Biochemist: The target is a DUF2642 domain-containing protein from Priestia: MFESFLAAELTKHIGTPVEVAMSDGLVEGIITSVTGNLLTILQTVGYGYGTTTTPLTISIPAINFVTFSPVA

The starting antibody Fv is: VH: QVQLQQSGAELVKPGASVKLSCTPSGFNIKERYIQWVKQRPEQGLEWIGRIFPYAGDTKYDPKFQGKATITADTSSNTAYLQLSSLTSEDTAVYYCASNRLTYDGFTGADYWGQGTTVTVSS VL: DIEMTQSPSSLGVSVGEKVTMSCKSSQNLLGSFRGRNSLAWYQQKPGQSPKLLIYWASTRFSGVPDRFTGTGSGTDFTLTISSVKAEDLAVYYCQQYLEAPRTFGAGTKLELK

Folding the sequences together gives this model.
Amino acid sequence: MFESFLAAELTKHIGTPVEVAMSDGLVEGIITSVTGNLLTILQTVGYGYGTTTTPLTISIPAINFVTFSPVA
Amino acid sequence: QVQLQQSGAELVKPGASVKLSCTPSGFNIKERYIQWVKQRPEQGLEWIGRIFPYAGDTKYDPKFQGKATITADTSSNTAYLQLSSLTSEDTAVYYCASNRLTYDGFTGADYWGQGTTVTVSS
Amino acid sequence: DIEMTQSPSSLGVSVGEKVTMSCKSSQNLLGSFRGRNSLAWYQQKPGQSPKLLIYWASTRFSGVPDRFTGTGSGTDFTLTISSVKAEDLAVYYCQQYLEAPRTFGAGTKLELK
């Protein structure tokens, strides 16, 4: 399944900033865990030094695509 | 206000190991990346690696693989750098530094500890 | 690894002079997400820890005097001090943080005459 490949790829990028596209919008955050078909990120909101973080759990089947930041 | 307090100077023998600590005040380490930087006497800065304490994820410069181990204990709000099999090449000041969790890259290393001097004597 | 090259290695100036120093990267530092250059400048005074001056190539960190200006994009970056003060005696480092390992330049030492 495409979802199985995506879950494996997301797991390789724990600790990495990611952009997650879903049908109802785009969220940005840092990957914290992948468990089964659930992705958990620290969603980043704001800009620069005003950025705050909020845990967010995303259903992997609901993801259209992801973009990984190369920032380590 | 915001400070990263590092452990005291170390005088150690070749072949030993040392574990340095870095304890921030003014923020929880789960809110940041914590990185470590080496500076040998009268030399430039070398990036060792960093930890993402929230998830425990680490990245290292390949040159420090096997030499350095970065850990964090979120219950004590402290990050650690362990250096193994010490040689004279490890004599340096070791800094910890923090950077913000941001989507579009880092804002640079905004806060630095005071540094810990490690001296490896023969 | 991304190699960072700073020049000159040292620079002698008088108080009140304008100075520029160069930092060049072996790879383009312009990030694909938001169009930010993943480049920072640090000041390290003798016996002190480094301090962040500039991030994203051109954004001053809080509390940094406006005589410090970062410019450039891609692979070619410049730090300018518009009117040097005696307290600016330091080594200045650039650093890329586009990818691990986050490499530093060798530094430019600013000496007052």
């Amino acid at each position: 399944m495409f979802e199985s490949f995506l879950a494996a790829e997301l797991t390789k990028h724990i600790g990495t900033p990611v952009e997650v596209a879903m049908s109802d919008g785009l969220v940005e955050g840092i990957i914290t865990s992948v468990t089964g078909n659930l992705l958990t990120i620290l969603q980043t909101v704001g800009y620069g030094y005003g950025t705050t973080t909020t845990p967010l759990t995303i259903s992997i089947p609901a993801i259209n695509f992801v973009t990984f930041s190369p920032v380590a | 206000q915001v400070q990263l307090q590092q452990s005291g100077a170390e005088l150690v023998k070749p072949g030993a190991s040392v574990k340095l600590s870095c304890t921030p005040s003014g923020f929880n380490i789960k809110e940041r990346y914590i990185q470590w930087v080496k500076q040998r006497p009268e030399q430039g800065l070398e990036w060792i690696g960093r930890i993402f304490p929230y998830a425990g994820d680490t990245k290292y410069d390949p040159k420090f693989q096997g030499k350095a181990t970065i850990t964090a204990d979120t219950s004590s709000n402290t990050a650690y750098l362990q250096l193994s099999s010490l040689t004279s090449e490890d004599t340096a000041v070791y800094y910890c530094a923090s950077n913000r969790l941001t989507y579009d890259g880092f804002t640079g290393a905004d806060y630095w500890g005071q540094g810990t001097t490690v001296t490896v004597s023969s | 690894d991304i190699e960072m090259t700073q020049s000159p290695s040292s620079l002698g100036v008088s108080v009140g002079e304008k100075v520029t120093m160069s930092c060049k990267s072996s790879q383009n530092l312009l990030g694909s997400f938001r169009g930010r250059n993943s480049l920072a400048w640090y000041q390290q005074k003798p016996g002190q820890s480094p301090k962040l001056l500039i991030y994203w190539a051109s954004t001053r960190f809080s509390g940094v005097p406006d005589r410090f200006t970062g410019t450039g994009s891609g692979t070619d970056f410049t730090l300018t001090i518009s009117s040097v003060k005696a307290e600016d005696l330091a080594v200045y480092y650039c650093q890329q943080y586009l990818e691990a390992p986050r490499t530093f330049g060798a530094g430019t030492k600013l000496e007052l005459k």

How does it sit?

Structural biologist: Every structure and outcome here is predicted, with no binding measured. Numbering is sequential along each chain; HC and LC mark the antibody's heavy and light chains, and unmarked residues are the target's. CDR-H2 lies over target Gly15, Ile30, Thr32 and Leu42. CDR-H3 and LC Tyr55 and Phe61 surround the target's loop residue Tyr49. LC Arg34 forms a salt bridge with Glu28, and CDR-L3 meets Ala72.

Biochemist: HC Asp110 and LC Tyr55 touch Tyr49, while LC Leu98 grazes the target's tail. Would HC Asp110Gly with LC Tyr55Met/Leu98Tyr lose grip?

Structural biologist: Yes, its predicted grip loosens, and no reliable pose emerges. Two swaps alter Tyr49's surroundings, which may be the cost. The start remains the incumbent.

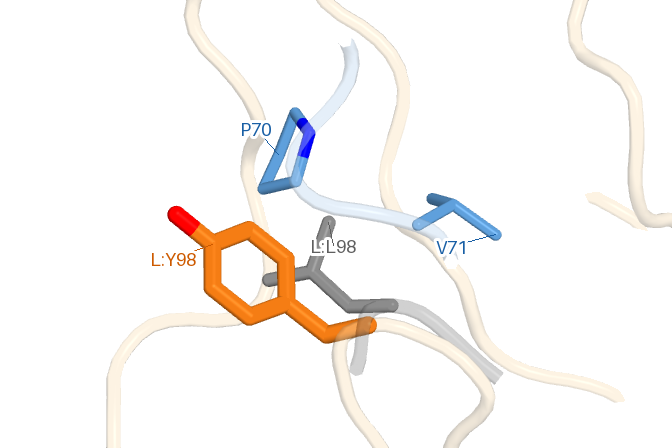
LC Leu98Tyr beside target Pro70 and Val71, with the old side chain gray, the new orange and the target blue. Dashes in these pictures mark polar contacts in a single prediction; some don't hold up in repeat predictions, and the text doesn't count them.

Biochemist: HC Phe52 rests on Gly15 and Ile30, and HC Leu101 on Ile30. Would binding suffer with HC Phe52Gly/Leu101Tyr?

Structural biologist: Yes, predicted binding suffers, with the placement uncertain. Glycine removes a ring from this hydrophobic patch, and tyrosine may crowd it.

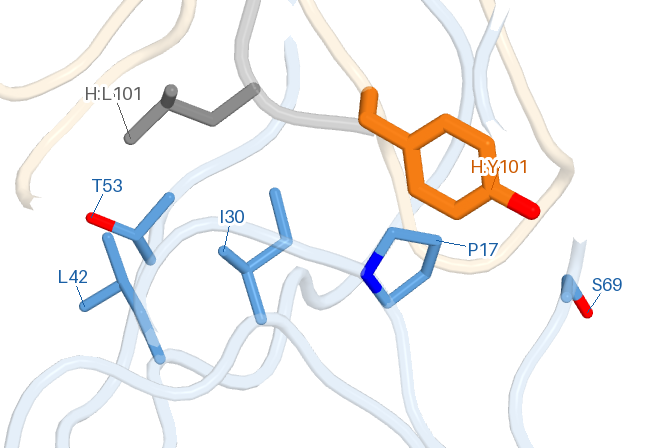
HC Leu101Tyr near target Ile30, Leu42 and Thr53.

Biochemist: Beside HC Phe52, HC Asp57 touches Ile14 and Gly15. Does HC Phe52Trp/Asp57Trp enhance binding?

Structural biologist: No, it sharply reduces computed binding. There is no dependable pose, but two indoles may be too bulky here.

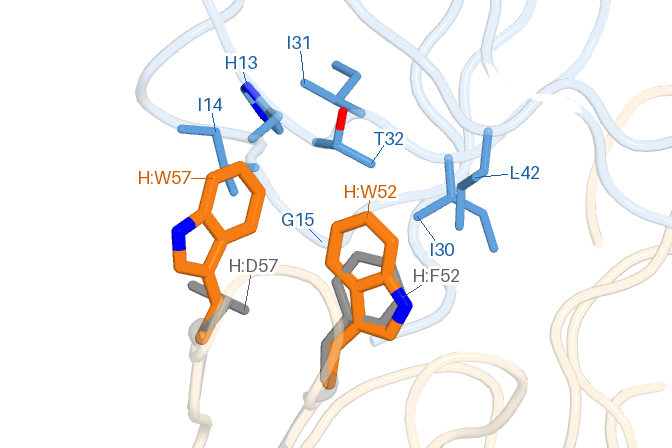
HC Phe52Trp/Asp57Trp laid onto the earlier pose, near target Ile14, Gly15 and Ile30.

Biochemist: In CDR-H3, HC Leu101 contacts Ile30 and HC Thr102 skims Thr44, Gly48 and Thr51. Is HC Leu101Ile/Thr102Ser a better binder than the incumbent?

Structural biologist: Yes, it is predicted to be better and becomes the incumbent. Isoleucine stays on Ile30, serine still skims Gly48 and Thr51, and HC Tyr33 leaves Ile30. The contacts don't explain the gain.

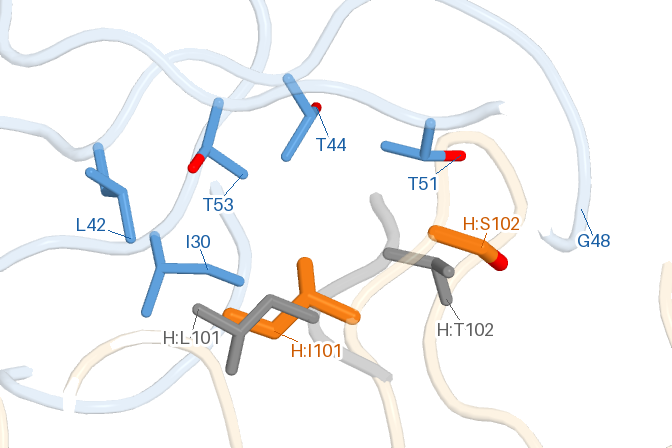
HC Leu101Ile/Thr102Ser near target Ile30, Gly48 and Thr51.

Biochemist: LC Phe61 lies against Tyr49, and LC Arg102 hydrogen-bonds to Ala72's backbone. Would LC Phe61Tyr/Arg102Tyr lose grip?

Structural biologist: Yes, the modelled grip loosens greatly. The tyrosines touch the same partners, but the Ala72 hydrogen bond goes, as do those from HC Asp110 to Tyr49 and LC Ala100 to Val71. Lost polar anchoring is a plausible cause.

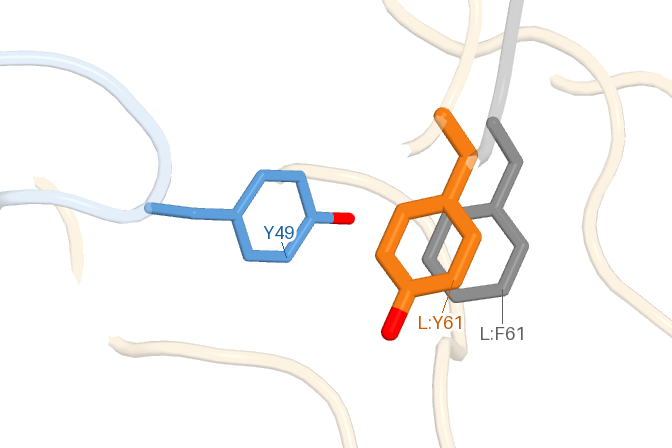
LC Phe61Tyr beside target Tyr49.

Biochemist: HC Asp57 meets Ile14 and Gly15; HC Ser102 brushes Gly48 and Thr51. Would HC Asp57Thr/Ser102Glu hurt binding?

Structural biologist: Yes, predicted binding suffers badly, leaving no trustworthy pose. Glutamate may be too long for the space beside the target's loop, though either swap could be responsible.

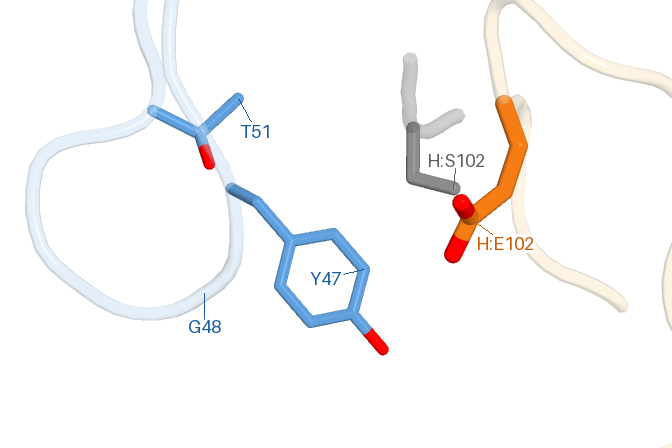
HC Ser102Glu near target Tyr47, Gly48 and Thr51.

Biochemist: HC Arg50 hydrogen-bonds to Ala72's backbone, HC Thr107 touches Tyr49, and LC Phe33 covers Pro17, Val18, Glu19, Thr67 and Ser69. Does HC Arg50Phe/Thr107Asp with LC Phe33His enhance binding?

Structural biologist: No, expected binding falls steeply, and the pose is unresolved. Losing a hydrogen-bond donor while making two packing residues more polar could explain it.

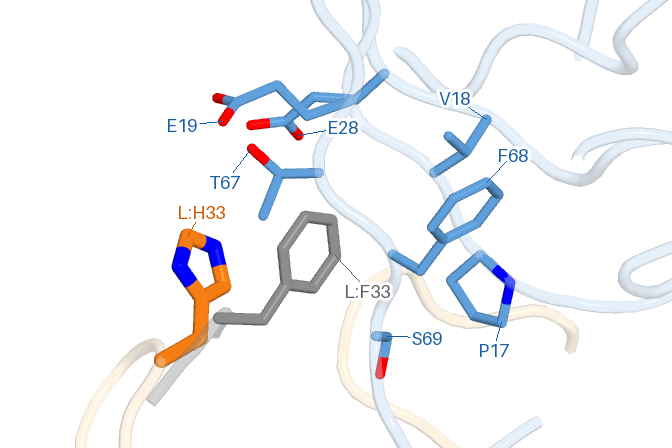
LC Phe33His near target Pro17, Glu19 and Ser69.

Biochemist: HC Ala55 sits on Thr32, and HC Phe106 on Pro17 and Ala72. Is HC Ala55Val/Phe106Ile the better binder?

Structural biologist: No, it is predicted to be poorer. Valine adds Ile14, but HC Asp57 loses Ile14 and Gly15, and isoleucine reaches only Val71. New contacts elsewhere, including a salt bridge from LC Arg34 to Glu19, apparently don't compensate.

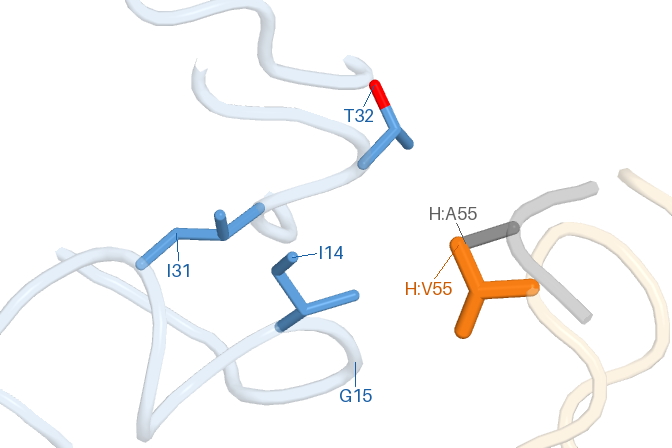
HC Ala55Val near target Ile14 and Thr32.

Biochemist: HC Tyr54 contacts Thr32 and Leu42, HC Lys59 contacts Val71, and LC Phe33 spans the strands around Pro17 and Ser69. Would HC Tyr54Phe/Lys59Tyr with LC Phe33Leu lose grip?

Structural biologist: Yes, the computed grip is much looser, with no clear placement. Leucine may cover those strands less well than a flat ring, but the swaps can't be separated.

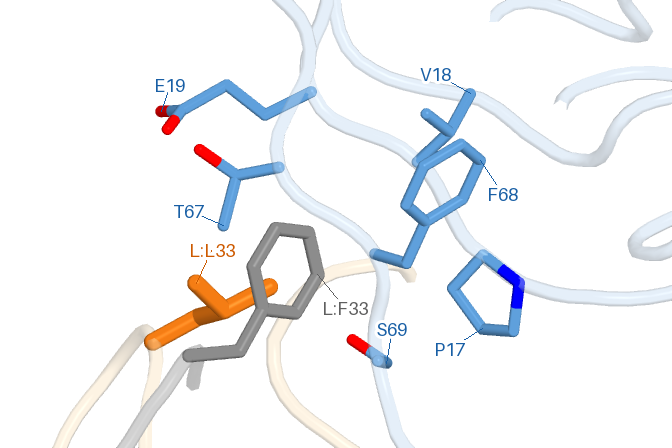
LC Phe33Leu near target Pro17, Thr67 and Ser69.

Biochemist: HC Ala55 touches Thr32, HC Tyr103 touches Glu28, and LC Leu98 touches Pro70. Would binding suffer with HC Ala55Asp/Tyr103Trp and LC Leu98Thr?

Structural biologist: Yes, heavily, in the prediction. Without a credible pose, I can only suspect that aspartate's charge or tryptophan's bulk fits poorly.

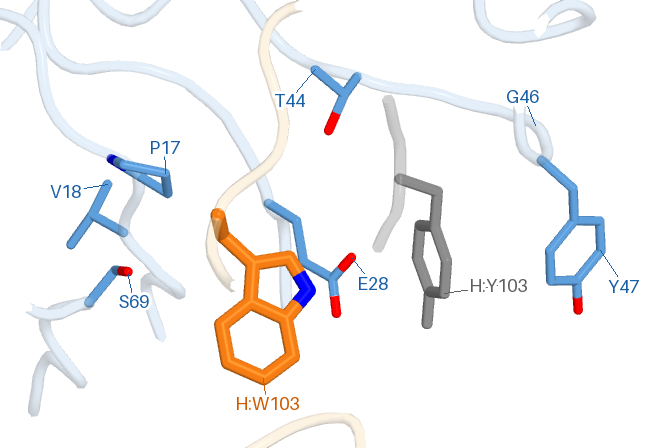
HC Tyr103Trp laid onto the earlier pose, near target Pro17, Val18 and Glu28.

Biochemist: HC Arg100 touches Tyr49 and hydrogen-bonds to Thr51's backbone. LC Ser32 has no stable contact, while LC Ala100 touches Ala72 and shares a backbone hydrogen bond with Val71. Does HC Arg100Pro with LC Ser32Asn/Ala100Phe enhance binding?

Structural biologist: Yes, it enhances predicted binding and becomes the incumbent. Proline keeps Tyr49, phenylalanine keeps Ala72, and asparagine stays uninvolved. Both old hydrogen bonds go, but HC Ile101 gains Leu42 and a backbone hydrogen bond to Thr51, and HC Tyr103 reaches Pro17. Proline may help hold CDR-H3 in a suitable shape.

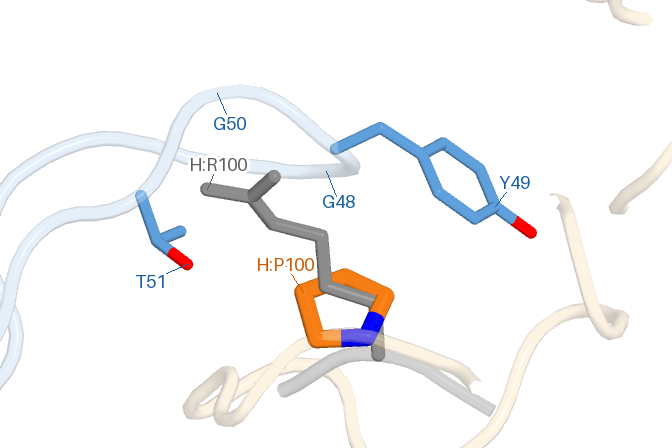
HC Arg100Pro beside target Tyr49 and Thr51.

Biochemist: HC Phe52 now covers Gly15, Ile30, Thr32 and Leu42, sharing the latter pair with HC Tyr54. HC Thr107 hydrogen-bonds to Tyr49. Is HC Phe52Trp/Tyr54Phe/Thr107Val better than the incumbent?

Structural biologist: No, it is modelled as far poorer, with no settled pose. Valine lacks threonine's hydrogen-bonding hydroxyl, and tryptophan may again overfill the patch.

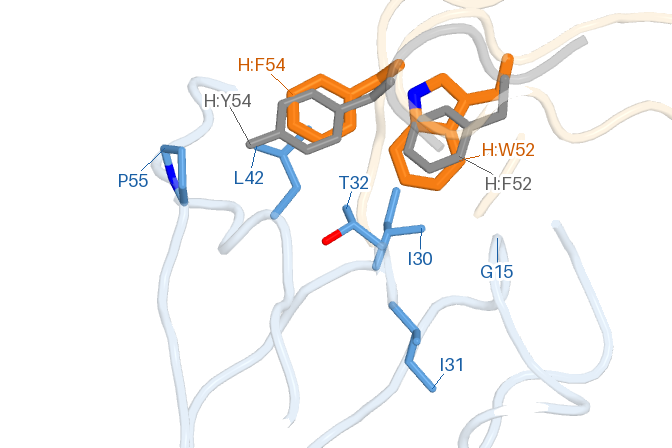
HC Phe52Trp/Tyr54Phe near target Ile30, Thr32 and Leu42.

Biochemist: HC Pro100 rests against Tyr49, and HC Gly108's backbone hydrogen-bonds to it. Would HC Pro100Arg/Gly108Asn lose grip?

Structural biologist: Yes, its predicted grip loosens drastically. Arginine bonds to the backbone of Tyr49 and Thr51, but asparagine makes no lasting contact and the pose moves. HC Ile101, Asp104 and Thr107 lose hydrogen bonds to the target's loop, suggesting that CDR-H3's shape matters more than arginine's reach.

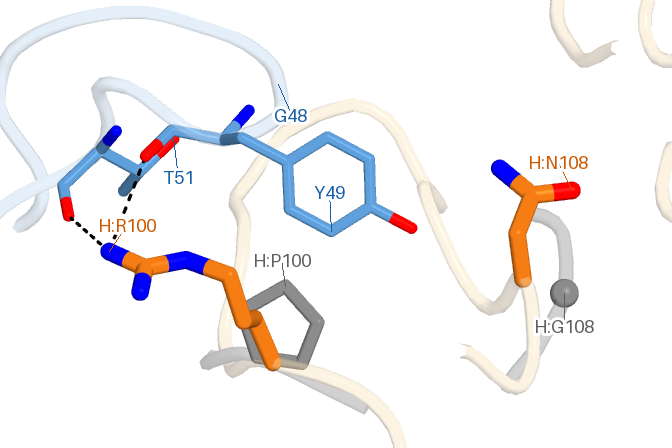
HC Pro100Arg/Gly108Asn near target Gly48, Tyr49 and Thr51.

Biochemist: HC Phe52 covers the Ile30 patch, HC Ser102 lightly touches residues including Gly48 and Thr51, and LC Phe33 now lies on Pro70 and Val71. Would HC Phe52Leu/Ser102Gln with LC Phe33Arg hurt binding?

Structural biologist: Yes, computed binding suffers. Glutamine hydrogen-bonds to Gly48 and Thr51, and arginine forms salt bridges with Glu19 and Glu28. However, leucine only grazes Gly15 and Ile30, and the same CDR-H3 hydrogen bonds vanish, which probably outweighs those gains.

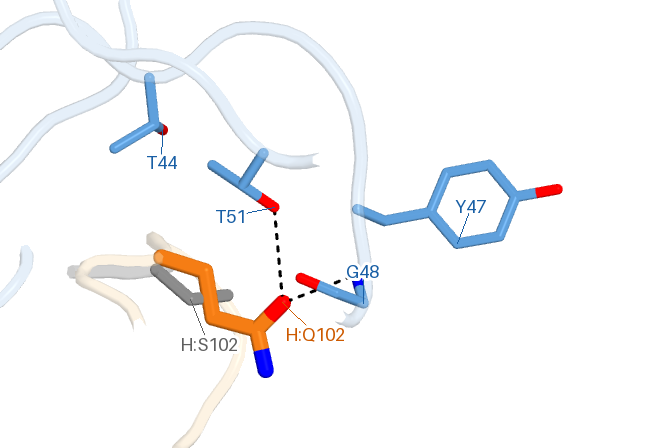
HC Ser102Gln near target Gly48 and Thr51.

Biochemist: HC Tyr103 contacts Pro17, Val18 and Glu28, and LC Tyr97 brushes Ala72. Does HC Tyr103Phe with LC Tyr97Ser enhance binding?

Structural biologist: Yes, predicted binding improves, making this the incumbent. Phenylalanine adds Glu19, Gly29 and Thr44, while serine brushes Val71. HC Arg50 gains a hydrogen bond to Gly15's backbone, though HC Ile101 loses Leu42 and its Thr51 bond. The ring may settle deeper without its hydroxyl, but serine could also contribute.

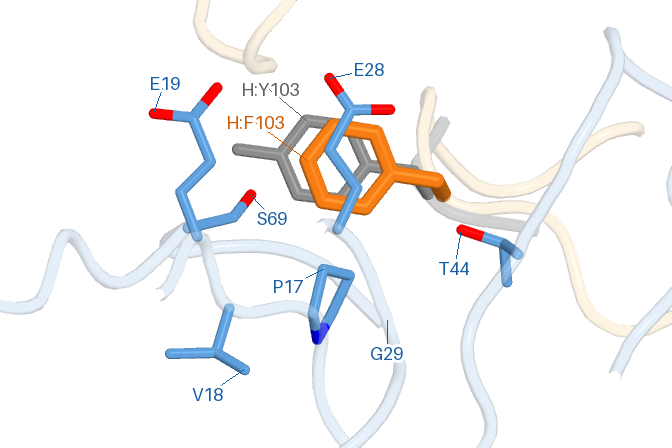
HC Tyr103Phe among target Pro17, Val18, Glu19, Glu28, Gly29 and Thr44.

Biochemist: Which design is best overall?

Structural biologist: The one carrying HC Arg100Pro/Leu101Ile/Thr102Ser/Tyr103Phe and LC Ser32Asn/Tyr97Ser/Ala100Phe. It is predicted to bind far better than the start, with moderate confidence in its interface: VH: QVQLQQSGAELVKPGASVKLSCTPSGFNIKERYIQWVKQRPEQGLEWIGRIFPYAGDTKYDPKFQGKATITADTSSNTAYLQLSSLTSEDTAVYYCASNPISFDGFTGADYWGQGTTVTVSS VL: DIEMTQSPSSLGVSVGEKVTMSCKSSQNLLGNFRGRNSLAWYQQKPGQSPKLLIYWASTRFSGVPDRFTGTGSGTDFTLTISSVKAEDLAVYYCQQSLEFPRTFGAGTKLELK

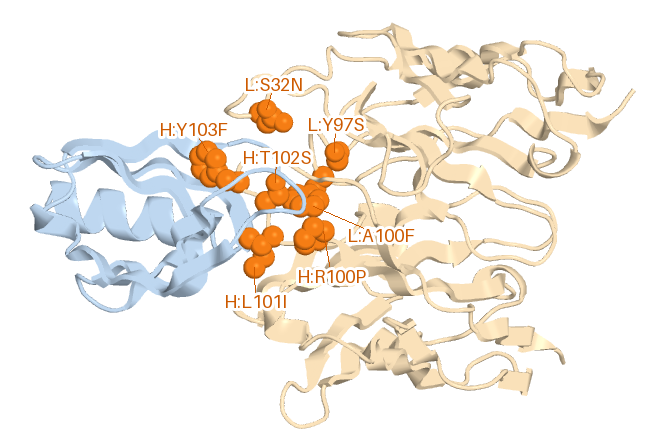
The final complex, with the target pale blue, the binder pale orange and side chains that differ from the start as orange spheres.

Biochemist: So what does this target want?

Structural biologist: The predictions favor hydrophobic cover on its strands: HC Phe52 and Ile101 on Ile30, HC Tyr54 on Thr32 and Leu42, and phenylalanines at HC 103 and LC 33 around Pro17. They favor enclosing Tyr49 with HC Pro100 and LC Tyr55 and Phe61, while HC Thr107 and Gly108 hydrogen-bond to it. HC Tyr33 and Arg50 bond to Gly15's backbone, LC Arg34 pairs with Glu28, and LC Phe100 covers Ala72.

They disfavor resizing HC Phe52, lengthening HC Ser102, or trading CDR-H3's hydrogen bonds to the target's loop for new polar contacts. Because swaps always came in groups, these preferences remain inferences.